# A nanobody against a Bacillales rubrerythrin domain

The starting design was a nanobody modelled against a rubrerythrin diiron-binding domain-containing protein from Bacillales.

Target sequence: MPLPYSALQESMRIIHDTAAGESNAEAFYRRLLELAPSEEERTIISSIRDDERRHLQILREIYLAFTGKEVQVSVPISVYNEATSYEGALKQALYTKWRMIEQAGSILAAMPTGYYQNLLAKIAVDNVAIVSKWNYLLISLLHS

Starting nanobody: EVQLVESGGGLVQAGGSLRLSCVASGITLSDNAIAWYRQPPGNERDWVATIYGEVIFYADSVKGRFTVSRDNAKNTLYLQMNSLEPEDTATYYCWDISNQIWGQGTLVTVSS

Predicted starting complex, target first:
């Protein structure tokens, strides 16, 4: 009989849903690159997208290691809303990363010490740098 | 040094039961995520179950027939296998997910 959420079960759900949203994330970045006003901004956005791709692969590995199951994509998972403006998309990207960072502490605390906790810690640190990149893009837009 | 040692394997008739043990040293089992895997002859390792704390995940193929339990005083993980089928024939391993350490395995043969 499954119990109400354990911290590990909730962490596995978050990891699964994040990785399952890869198609939604790809569509979001494709649209953002169409809206970006300069090559500098497209380059930064592309670097963030590439980091995200790498992070999602690691999350799938973690999910497989703990549950023995592949990430299920039979139910669409939306991480991002459709963007209609560049500024709106930048704000959405920033807020999404803030929520991911806020969740990271709980996920790390629920994981056993060791290999996969270390991988998650590296992702959490990368996400702080990514937040800095989103802030740069937003500040640049507001001062243009 | 972290070590995991499986035991309890053997020959059993279809429909029978067997309990495997995984004794750990160098770690505390209750603090670590541990999995049971099995490798049928000539095939790749298949996941059976994972335990961490009070959370247990089972593969669909064994759910309802296999039960994982842990004796913290003996630092030992158990796999109780009931209603065994010839398809359950495999070498069974425990794997410390946290430290990436595999045990040596114990052979289970289920005869028809």
């Amino acid at each position: 009989m499954p119990l109400p959420y354990s911290a590990l079960q909730e962490s596995m759900r978050i990891i699964h849903d994040t990785a399952a949203g890869e198609s939604n994330a790809e569509a979001f970045y494709r649209r953002l690159l169409e809206l970006a006003p300069s090559e500098e901004e497209r380059t930064i956005i592309s670097s963030i997208r590439d980091d995200e791709r790498r992070h999602l692969q690691i999350l799938r590995e973690i999910y497989l290691a703990f549950t023995g199951k592949e990430v299920q994509v039979s139910v669409p998972i939306s991480v991002y809303n459709e963007a209609t403006s560049y500024e709106g998309a930048l704000k959405q990207a920033l807020y999404t990363k803030w929520r991911m960072i806020e969740q990271a502490g709980s996920i790390l605390a629920a994981m056993p010490t060791g290999y996969y906790q270390n991988l998650l810690a590296k992702i959490a640190v990368d996400n702080v740098a990514i937040v800095s990149k989103w802030n740069y893009l937003l500040i640049s837009l507001l001062h243009s | 040094e972290v070590q995991l040692v499986e035991s309890g394997g053997g020959l059993v008739q279809a429909g029978g039961s067997l309990r495997l043990s995984c004794v750990a040293s160098g770690i505390t089992l209750s603090d670590n995520a541990i999995a049971w895997y099995r490798q049928p002859p000539g095939n790749e390792r298949d996941w059976v179950a994972t335990i961490y704390g009070e959370v247990i995940f089972y593969a669909d193929s064994v759910k309802g027939r296999f039960t994982v339990s842990r004796d913290n005083a003996k630092n030992t993980l158990y796999l109780q296998m009931n209603s065994l089928e010839p398809e359950d024939t495999a070498t069974y391993y425990c794997w410390d997910i946290s430290n990436q350490i595999w045990g040596q395995g114990t052979l289970v043969t289920v005869s028809s």

Residues are numbered sequentially along each chain, not by an antibody scheme. All structures and changes in binding were computed, and none was confirmed by experiment.

The nanobody sat across three stretches of the target. Its CDR2 residues Val55 and Phe57 lay against the target's helical Leu8 and Gln9, while Tyr52 bridged from Leu8 to Met111 and Pro112 in a target loop. Around the target's Phe66 gathered the binder's Ala33, Ile97 and Thr50, which also hydrogen-bonded to its backbone. Beside them, binder Trp95 met target Ala65, and framework Trp47 covered target Thr67 and Gly68. CDR3 also reached the target's Tyr115 and Tyr116.

Each mutant was made from, and compared with, the best design so far, called the reference.

## CDR2 and the Leu8 helix

Tyr52Trp/Phe57Asp changed two aromatic residues of the binder: Tyr52, which touched the target's Leu8, Met111 and Pro112, and Phe57, which touched Leu8 and Gln9. Predicted binding was far weaker, and no reliable complex emerged. Tryptophan may have been too bulky, or aspartate's charge poorly suited to a leucine neighbour, but the two effects could not be separated.

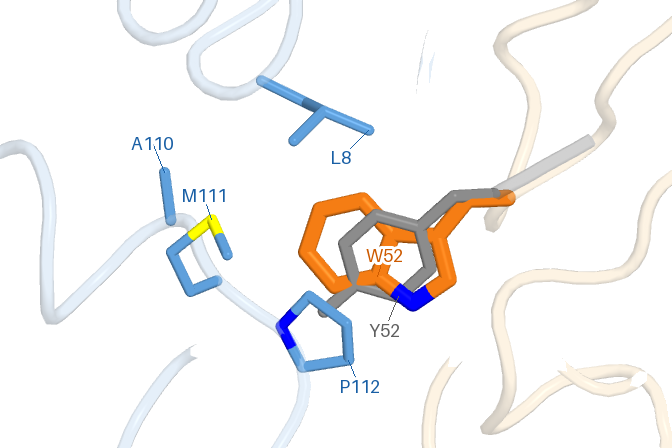
Tyr52Trp beside target Leu8, Met111 and Pro112, with the old side chain gray, the new one orange and target residues blue. Here and below, any dashes link polar atoms that lie close in one sampled model; the text counts only contacts that most of the models share.

Asn32Leu/Phe57Val paired a replacement in CDR1, where Asn32 had no stable contact, with another of the ring lying on target Leu8 and Gln9. This mutant was also predicted to bind much more weakly, and its placement was uncertain. Valine keeps the hydrophobic character but has less reach, a plausible cost, although Leu32 could have contributed.

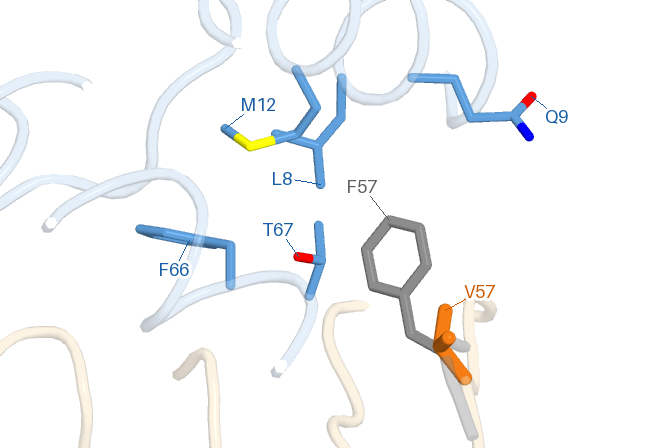
Phe57Val near target Leu8, Gln9, Met12, Phe66 and Thr67.

## The Pro112 loop and its neighbours

Ser98Arg replaced the CDR3 serine whose backbone hydrogen-bonded to the backbone of target Tyr115. Predicted binding weakened. Arg98 only grazed the target's Thr113, Gly114 and Tyr115, and the hydrogen bond was gone. Accommodating the long, charged side chain probably disturbed the close approach of the two backbones.

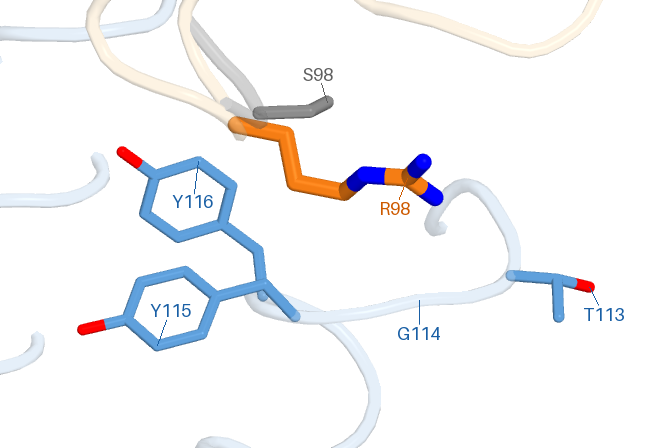
Ser98Arg near target Thr113 to Tyr116, with the old binder laid onto the new pose.

Ala33Asn enlarged the small CDR1 residue resting against target Phe66. The result was far weaker predicted binding, with no dependable pose. A methyl group fits readily beside an aromatic ring, whereas asparagine needs more room and hydrogen-bond partners, and it may have found neither.

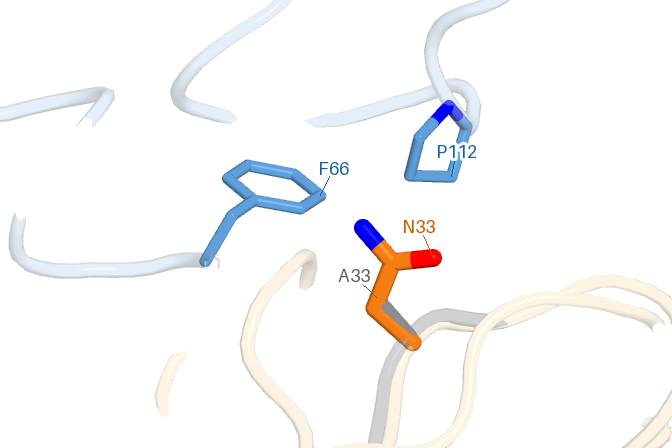
Ala33Asn near target Phe66 and Pro112, with the mutant laid onto the earlier design's pose.

Tyr52Arg altered only the binder tyrosine spanning the target's Leu8, Met111 and Pro112. Binding was predicted to be much weaker, and the nanobody could not be placed with confidence. Those three side chains are nonpolar, so a flexible, charged residue was probably a poor substitute for a flat ring.

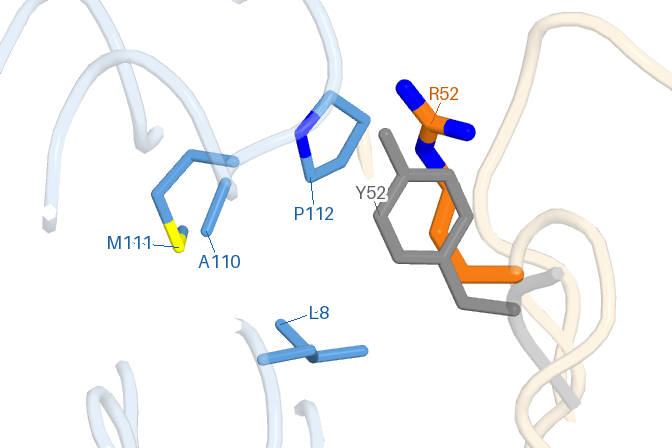
Tyr52Arg beside target Leu8, Ala110, Met111 and Pro112.

Ser98Ala removed the hydroxyl from the residue whose backbone bonded to target Tyr115. Predicted binding was weaker. Ala98 kept that bond, so the contacts did not explain the loss. A small polar group may have helped with local solvation or the shape of CDR3.

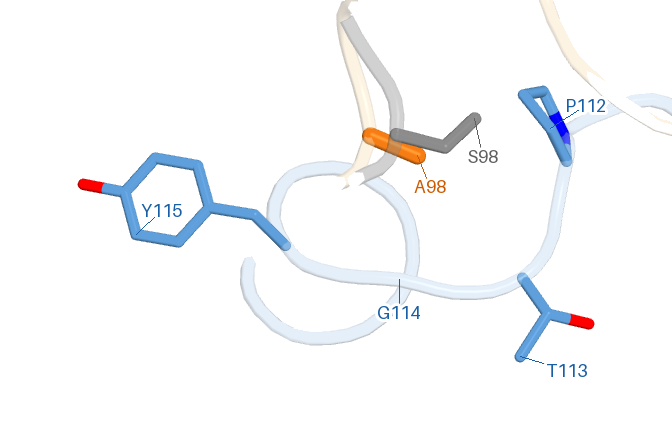
Ser98Ala alongside target Pro112, Thr113, Gly114 and Tyr115.

## CDR3 and the Tyr115 helix

Tyr58Leu/Gln100Asn changed a CDR2 tyrosine with no lasting target contact and shortened the CDR3 glutamine that lay against target Tyr115. The pair weakened predicted binding. Neither new residue held a contact with the target. Asparagine has the same amide as glutamine on a chain one carbon shorter, and probably fell short of the ring, though an indirect effect of Leu58 remained possible.

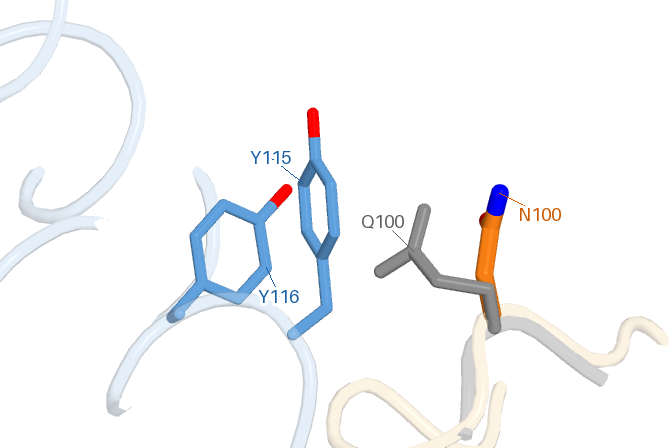
Gln100Asn near target Tyr115 and Tyr116.

Ile97Leu/Ser98Asn altered adjacent CDR3 residues. Ile97 had touched the target's Ala65, Phe66 and Tyr116, and Ser98 had made the backbone bond to Tyr115. Predicted binding was stronger, and this mutant became the reference.

Leu97 kept the same hydrophobic partners. Asn98 preserved the backbone bond, touched target Pro112 and added a hydrogen bond to the backbone of Thr113, while binder Gln100 now reached Tyr116 as well. A short amide suits a loop with exposed backbone groups, which offered a likely explanation, but leucine's different branching may also have helped.

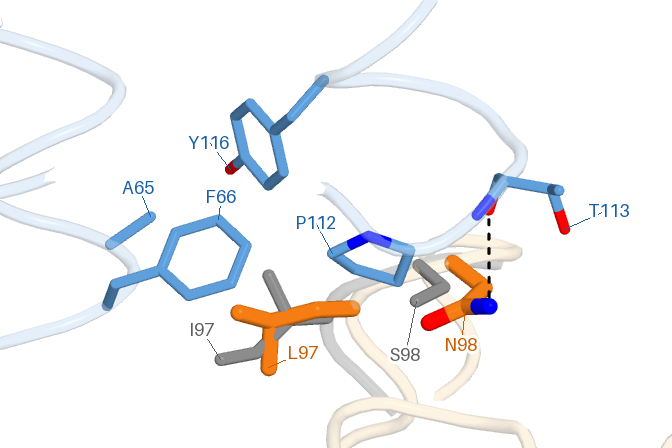
Ile97Leu/Ser98Asn with target Ala65, Phe66, Pro112, Thr113 and Tyr116.

## The surface between Phe66 and Pro112

Tyr52Pro exchanged the ring covering target Leu8, Met111 and Pro112 for a compact, rigid residue. Predicted binding fell far below that of the reference, and the pose was unreliable. Although largely nonpolar, proline probably could not span the same surface, and it may have distorted the CDR2 backbone.

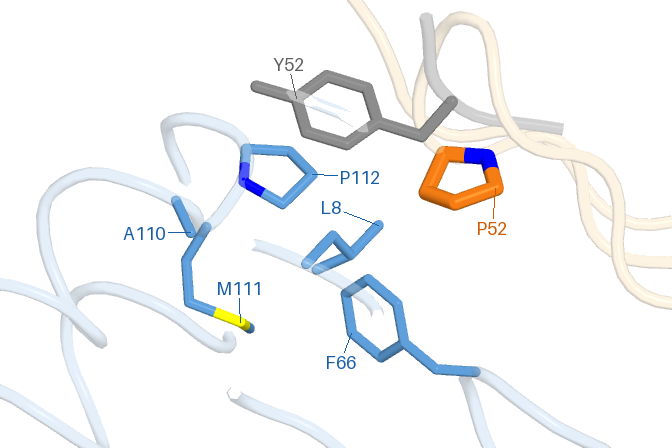
Tyr52Pro near target Leu8, Phe66, Met111 and Pro112.

Asn32Tyr/Gly53Arg/Leu97Ile/Asn98Ser changed two positions without steady contacts and restored the original CDR3 pair. Leu97 had lain on the target's Ala65, Phe66 and Tyr116, and Asn98 had engaged Pro112, Thr113 and Tyr115. Binding was predicted to be weaker.

Tyr32 merely brushed target Thr113, Arg53 found no partner, and Ile97 kept leucine's contacts. Ser98 retained only the bond to Tyr115. Binder Gln100 also lost target Tyr116, and Phe57 lost a contact it had made with Thr67 in the reference. This pattern supported the value of the Leu97 and Asn98 pair without isolating either.

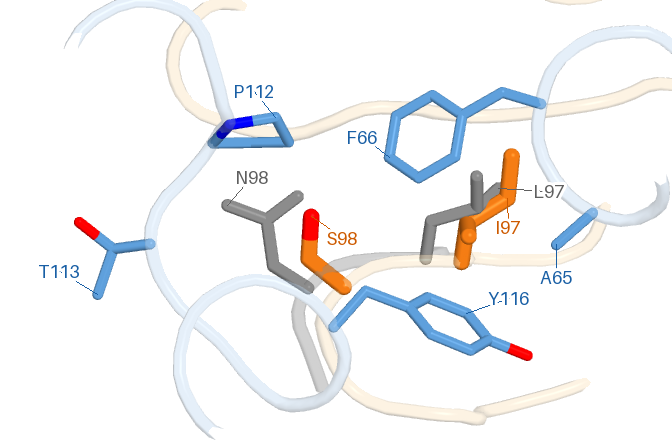
Leu97Ile/Asn98Ser with target Ala65, Phe66, Pro112, Thr113 and Tyr116.

Thr50Gly/Tyr52Asn/Leu97Ile/Gln100Phe reached across the interface. Thr50 had touched and hydrogen-bonded to target Phe66, Tyr52 had covered Leu8, Met111 and Pro112, Leu97 had met Ala65, Phe66 and Tyr116, and Gln100 had lain against Tyr115 and Tyr116. Much weaker predicted binding followed, with no trustworthy complex. Removing the threonine side chain and the tyrosine ring probably stripped away much of CDR2's fit, so the result said little about Phe100 itself.

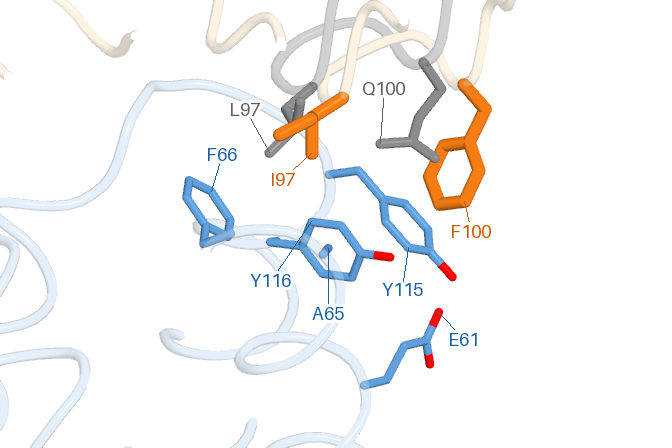
Leu97Ile/Gln100Phe near target Glu61, Ala65, Phe66, Tyr115 and Tyr116.

Ala33Tyr/Thr50Val/Val55Met/Asn98Lys also changed four contacting residues. In the reference, Ala33 touched target Phe66 and Pro112, Thr50 bonded to Phe66, Val55 met Leu8 and Gln9, and Asn98 engaged Pro112, Thr113 and Tyr115. The mutant's predicted binding was far weaker, and its orientation was unresolved. Crowding by Tyr33, loss of the threonine hydroxyl and a long cation at position 98 were all plausible causes, and Met55 could not be judged separately.

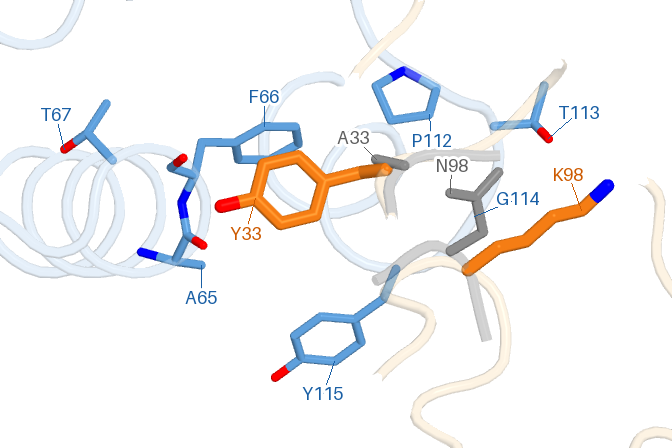
Ala33Tyr/Asn98Lys near target Phe66, Pro112, Thr113 and Tyr115, with the mutant laid onto the earlier design's pose.

## The aromatic residues of CDR2

Tyr52Lys placed an amine-tipped chain where the tyrosine met target Leu8, Met111 and Pro112. Predicted binding dropped sharply, leaving no convincing pose. As with arginine, the likely difficulty was a narrow, charged side chain taking over a broad nonpolar contact.

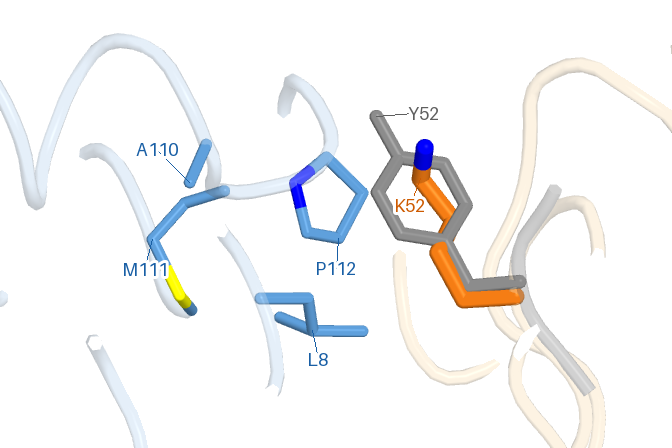
Tyr52Lys beside target Leu8, Ala110, Met111 and Pro112.

Phe57Tyr added a hydroxyl to the binder ring that touched the target's Leu8, Gln9 and Thr67. This strengthened predicted binding, and the mutant became the reference. Tyr57 kept only the contact with Thr67 and showed no new hydrogen bond, so the contacts did not account for the gain. Tyrosine may have suited a partly exposed position by keeping the ring while offering a polar tip to water.

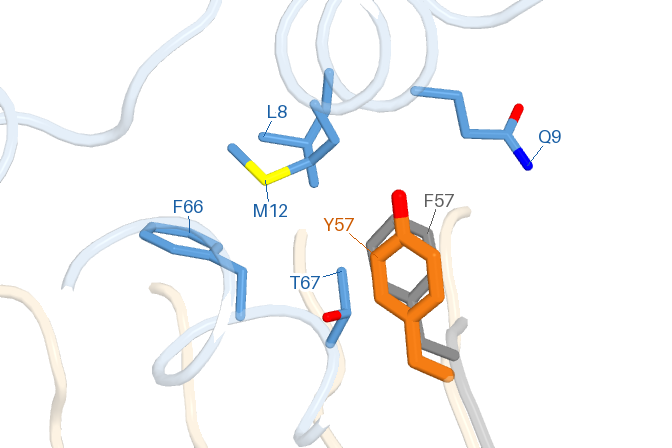
Phe57Tyr near target Leu8, Gln9, Met12, Phe66 and Thr67.

## CDR3 and the neighbouring loops

Tyr52Trp/Trp95Met/Asn98Leu/Gln100Val combined enlargement of the ring on target Leu8, Met111 and Pro112 with three CDR3 replacements. Trp95 had touched target Ala65 and Tyr116, Asn98 had met Pro112 and bonded to Thr113 and Tyr115, and Gln100 had contacted Tyr115 and Tyr116.

Predicted binding was much weaker, and no credible complex was obtained. Leucine cannot form side-chain hydrogen bonds, and valine lacks glutamine's reach. However, Trp52 had also been present in an earlier mutant with far weaker predicted binding, so the cause could have lain in either loop.

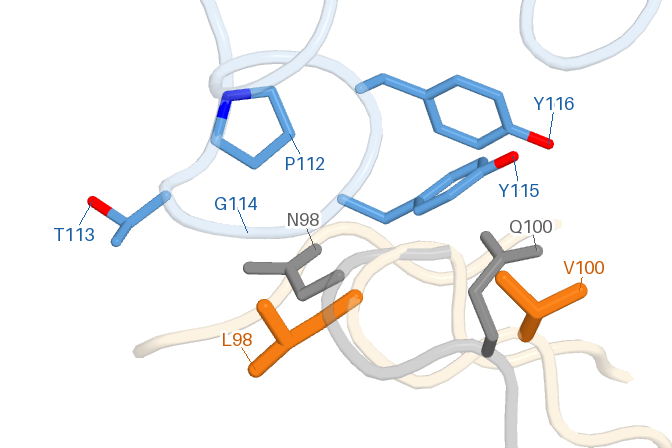
Asn98Leu/Gln100Val alongside target Pro112, Thr113, Gly114, Tyr115 and Tyr116.

Thr28Ile/Gly53Arg/Trp95Phe/Asn99Asp changed three residues with no stable target contact, together with the tryptophan against target Ala65 and Tyr116. Stronger predicted binding made this mutant the new reference.

None of the four new residues touched the target consistently. Binder Ala33 also lost its contact with target Phe66, and Asn98 lost Pro112. Meanwhile, binder Lys63 no longer lay close to target Lys69, which may have eased repulsion between like charges. The contacts otherwise left the gain unexplained, and no single replacement could be credited.

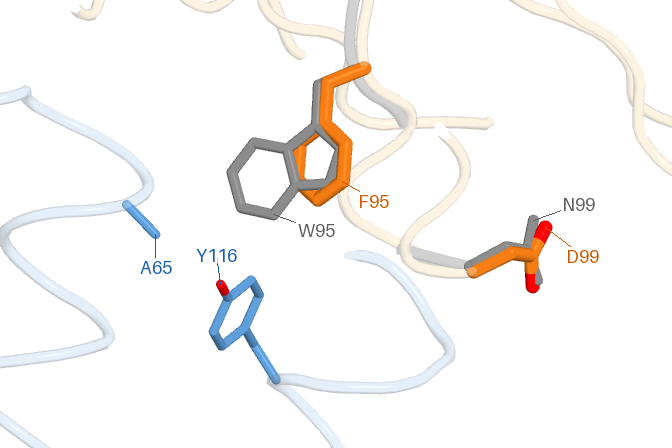
Trp95Phe/Asn99Asp near target Ala65 and Tyr116.

Tyr52Arg was tested again on this reference, where the tyrosine still touched target Leu8, Met111 and Pro112. Predicted binding was far weaker. This time a pose was resolved: Arg52 touched Leu8 and Pro112 and hydrogen-bonded to the backbone of target Ala110, while binder Ala33 regained Phe66. The Met111 contact was lost, however, and the new bond apparently could not compensate for the missing ring.

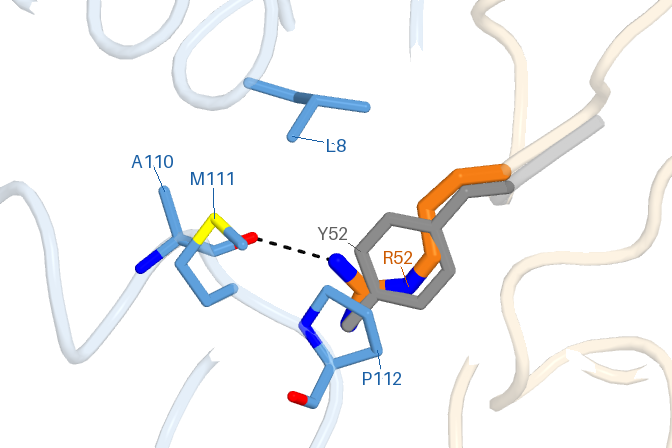
Tyr52Arg with target Leu8, Ala110, Met111 and Pro112.

## What the target wants from a binder

The best design carried Thr28Ile/Gly53Arg/Phe57Tyr/Trp95Phe/Ile97Leu/Ser98Asn/Asn99Asp. Its predicted binding was far stronger than that of the starting nanobody, and its interface was modelled with confidence.

Final nanobody: EVQLVESGGGLVQAGGSLRLSCVASGIILSDNAIAWYRQPPGNERDWVATIYREVIYYADSVKGRFTVSRDNAKNTLYLQMNSLEPEDTATYYCFDLNDQIWGQGTLVTVSS

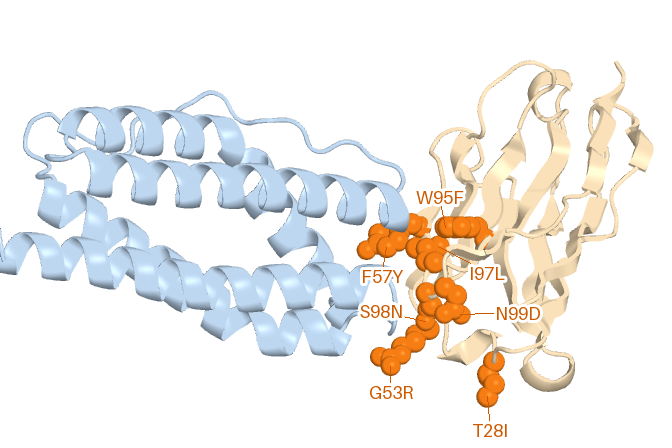
The final complex, with the target pale blue, the binder pale orange and side chains that differ from the start as orange spheres.

The predictions most clearly favored keeping binder Tyr52 across the target's Leu8, Met111 and Pro112. Arginine, lysine and proline each greatly weakened predicted binding on their own, as did every combination containing tryptophan or asparagine there. They also favored a small residue at position 33, as in the original alanine, and tyrosine over phenylalanine at 57, beside target Thr67. Binder Trp47 on target Thr67 and Gly68, Thr50 bonded to Phe66, and Val55 on Leu8 and Gln9 persisted, though none was tested alone.

In CDR3, the favored arrangement was a hydrophobic Leu97 against target Ala65, Phe66 and Tyr116, a short polar Asn98 bonding to the backbone at Thr113 and Tyr115, and Gln100 long enough to reach Tyr115. The large ring of Trp95 appeared dispensable, at least alongside the replacements that accompanied its change.

The predictions argued against charge on the nonpolar patch at binder position 52, extra bulk at 33, and arginine or alanine at 98. Less directly, they discouraged removing the ring at 57 or shortening the side chain at 100.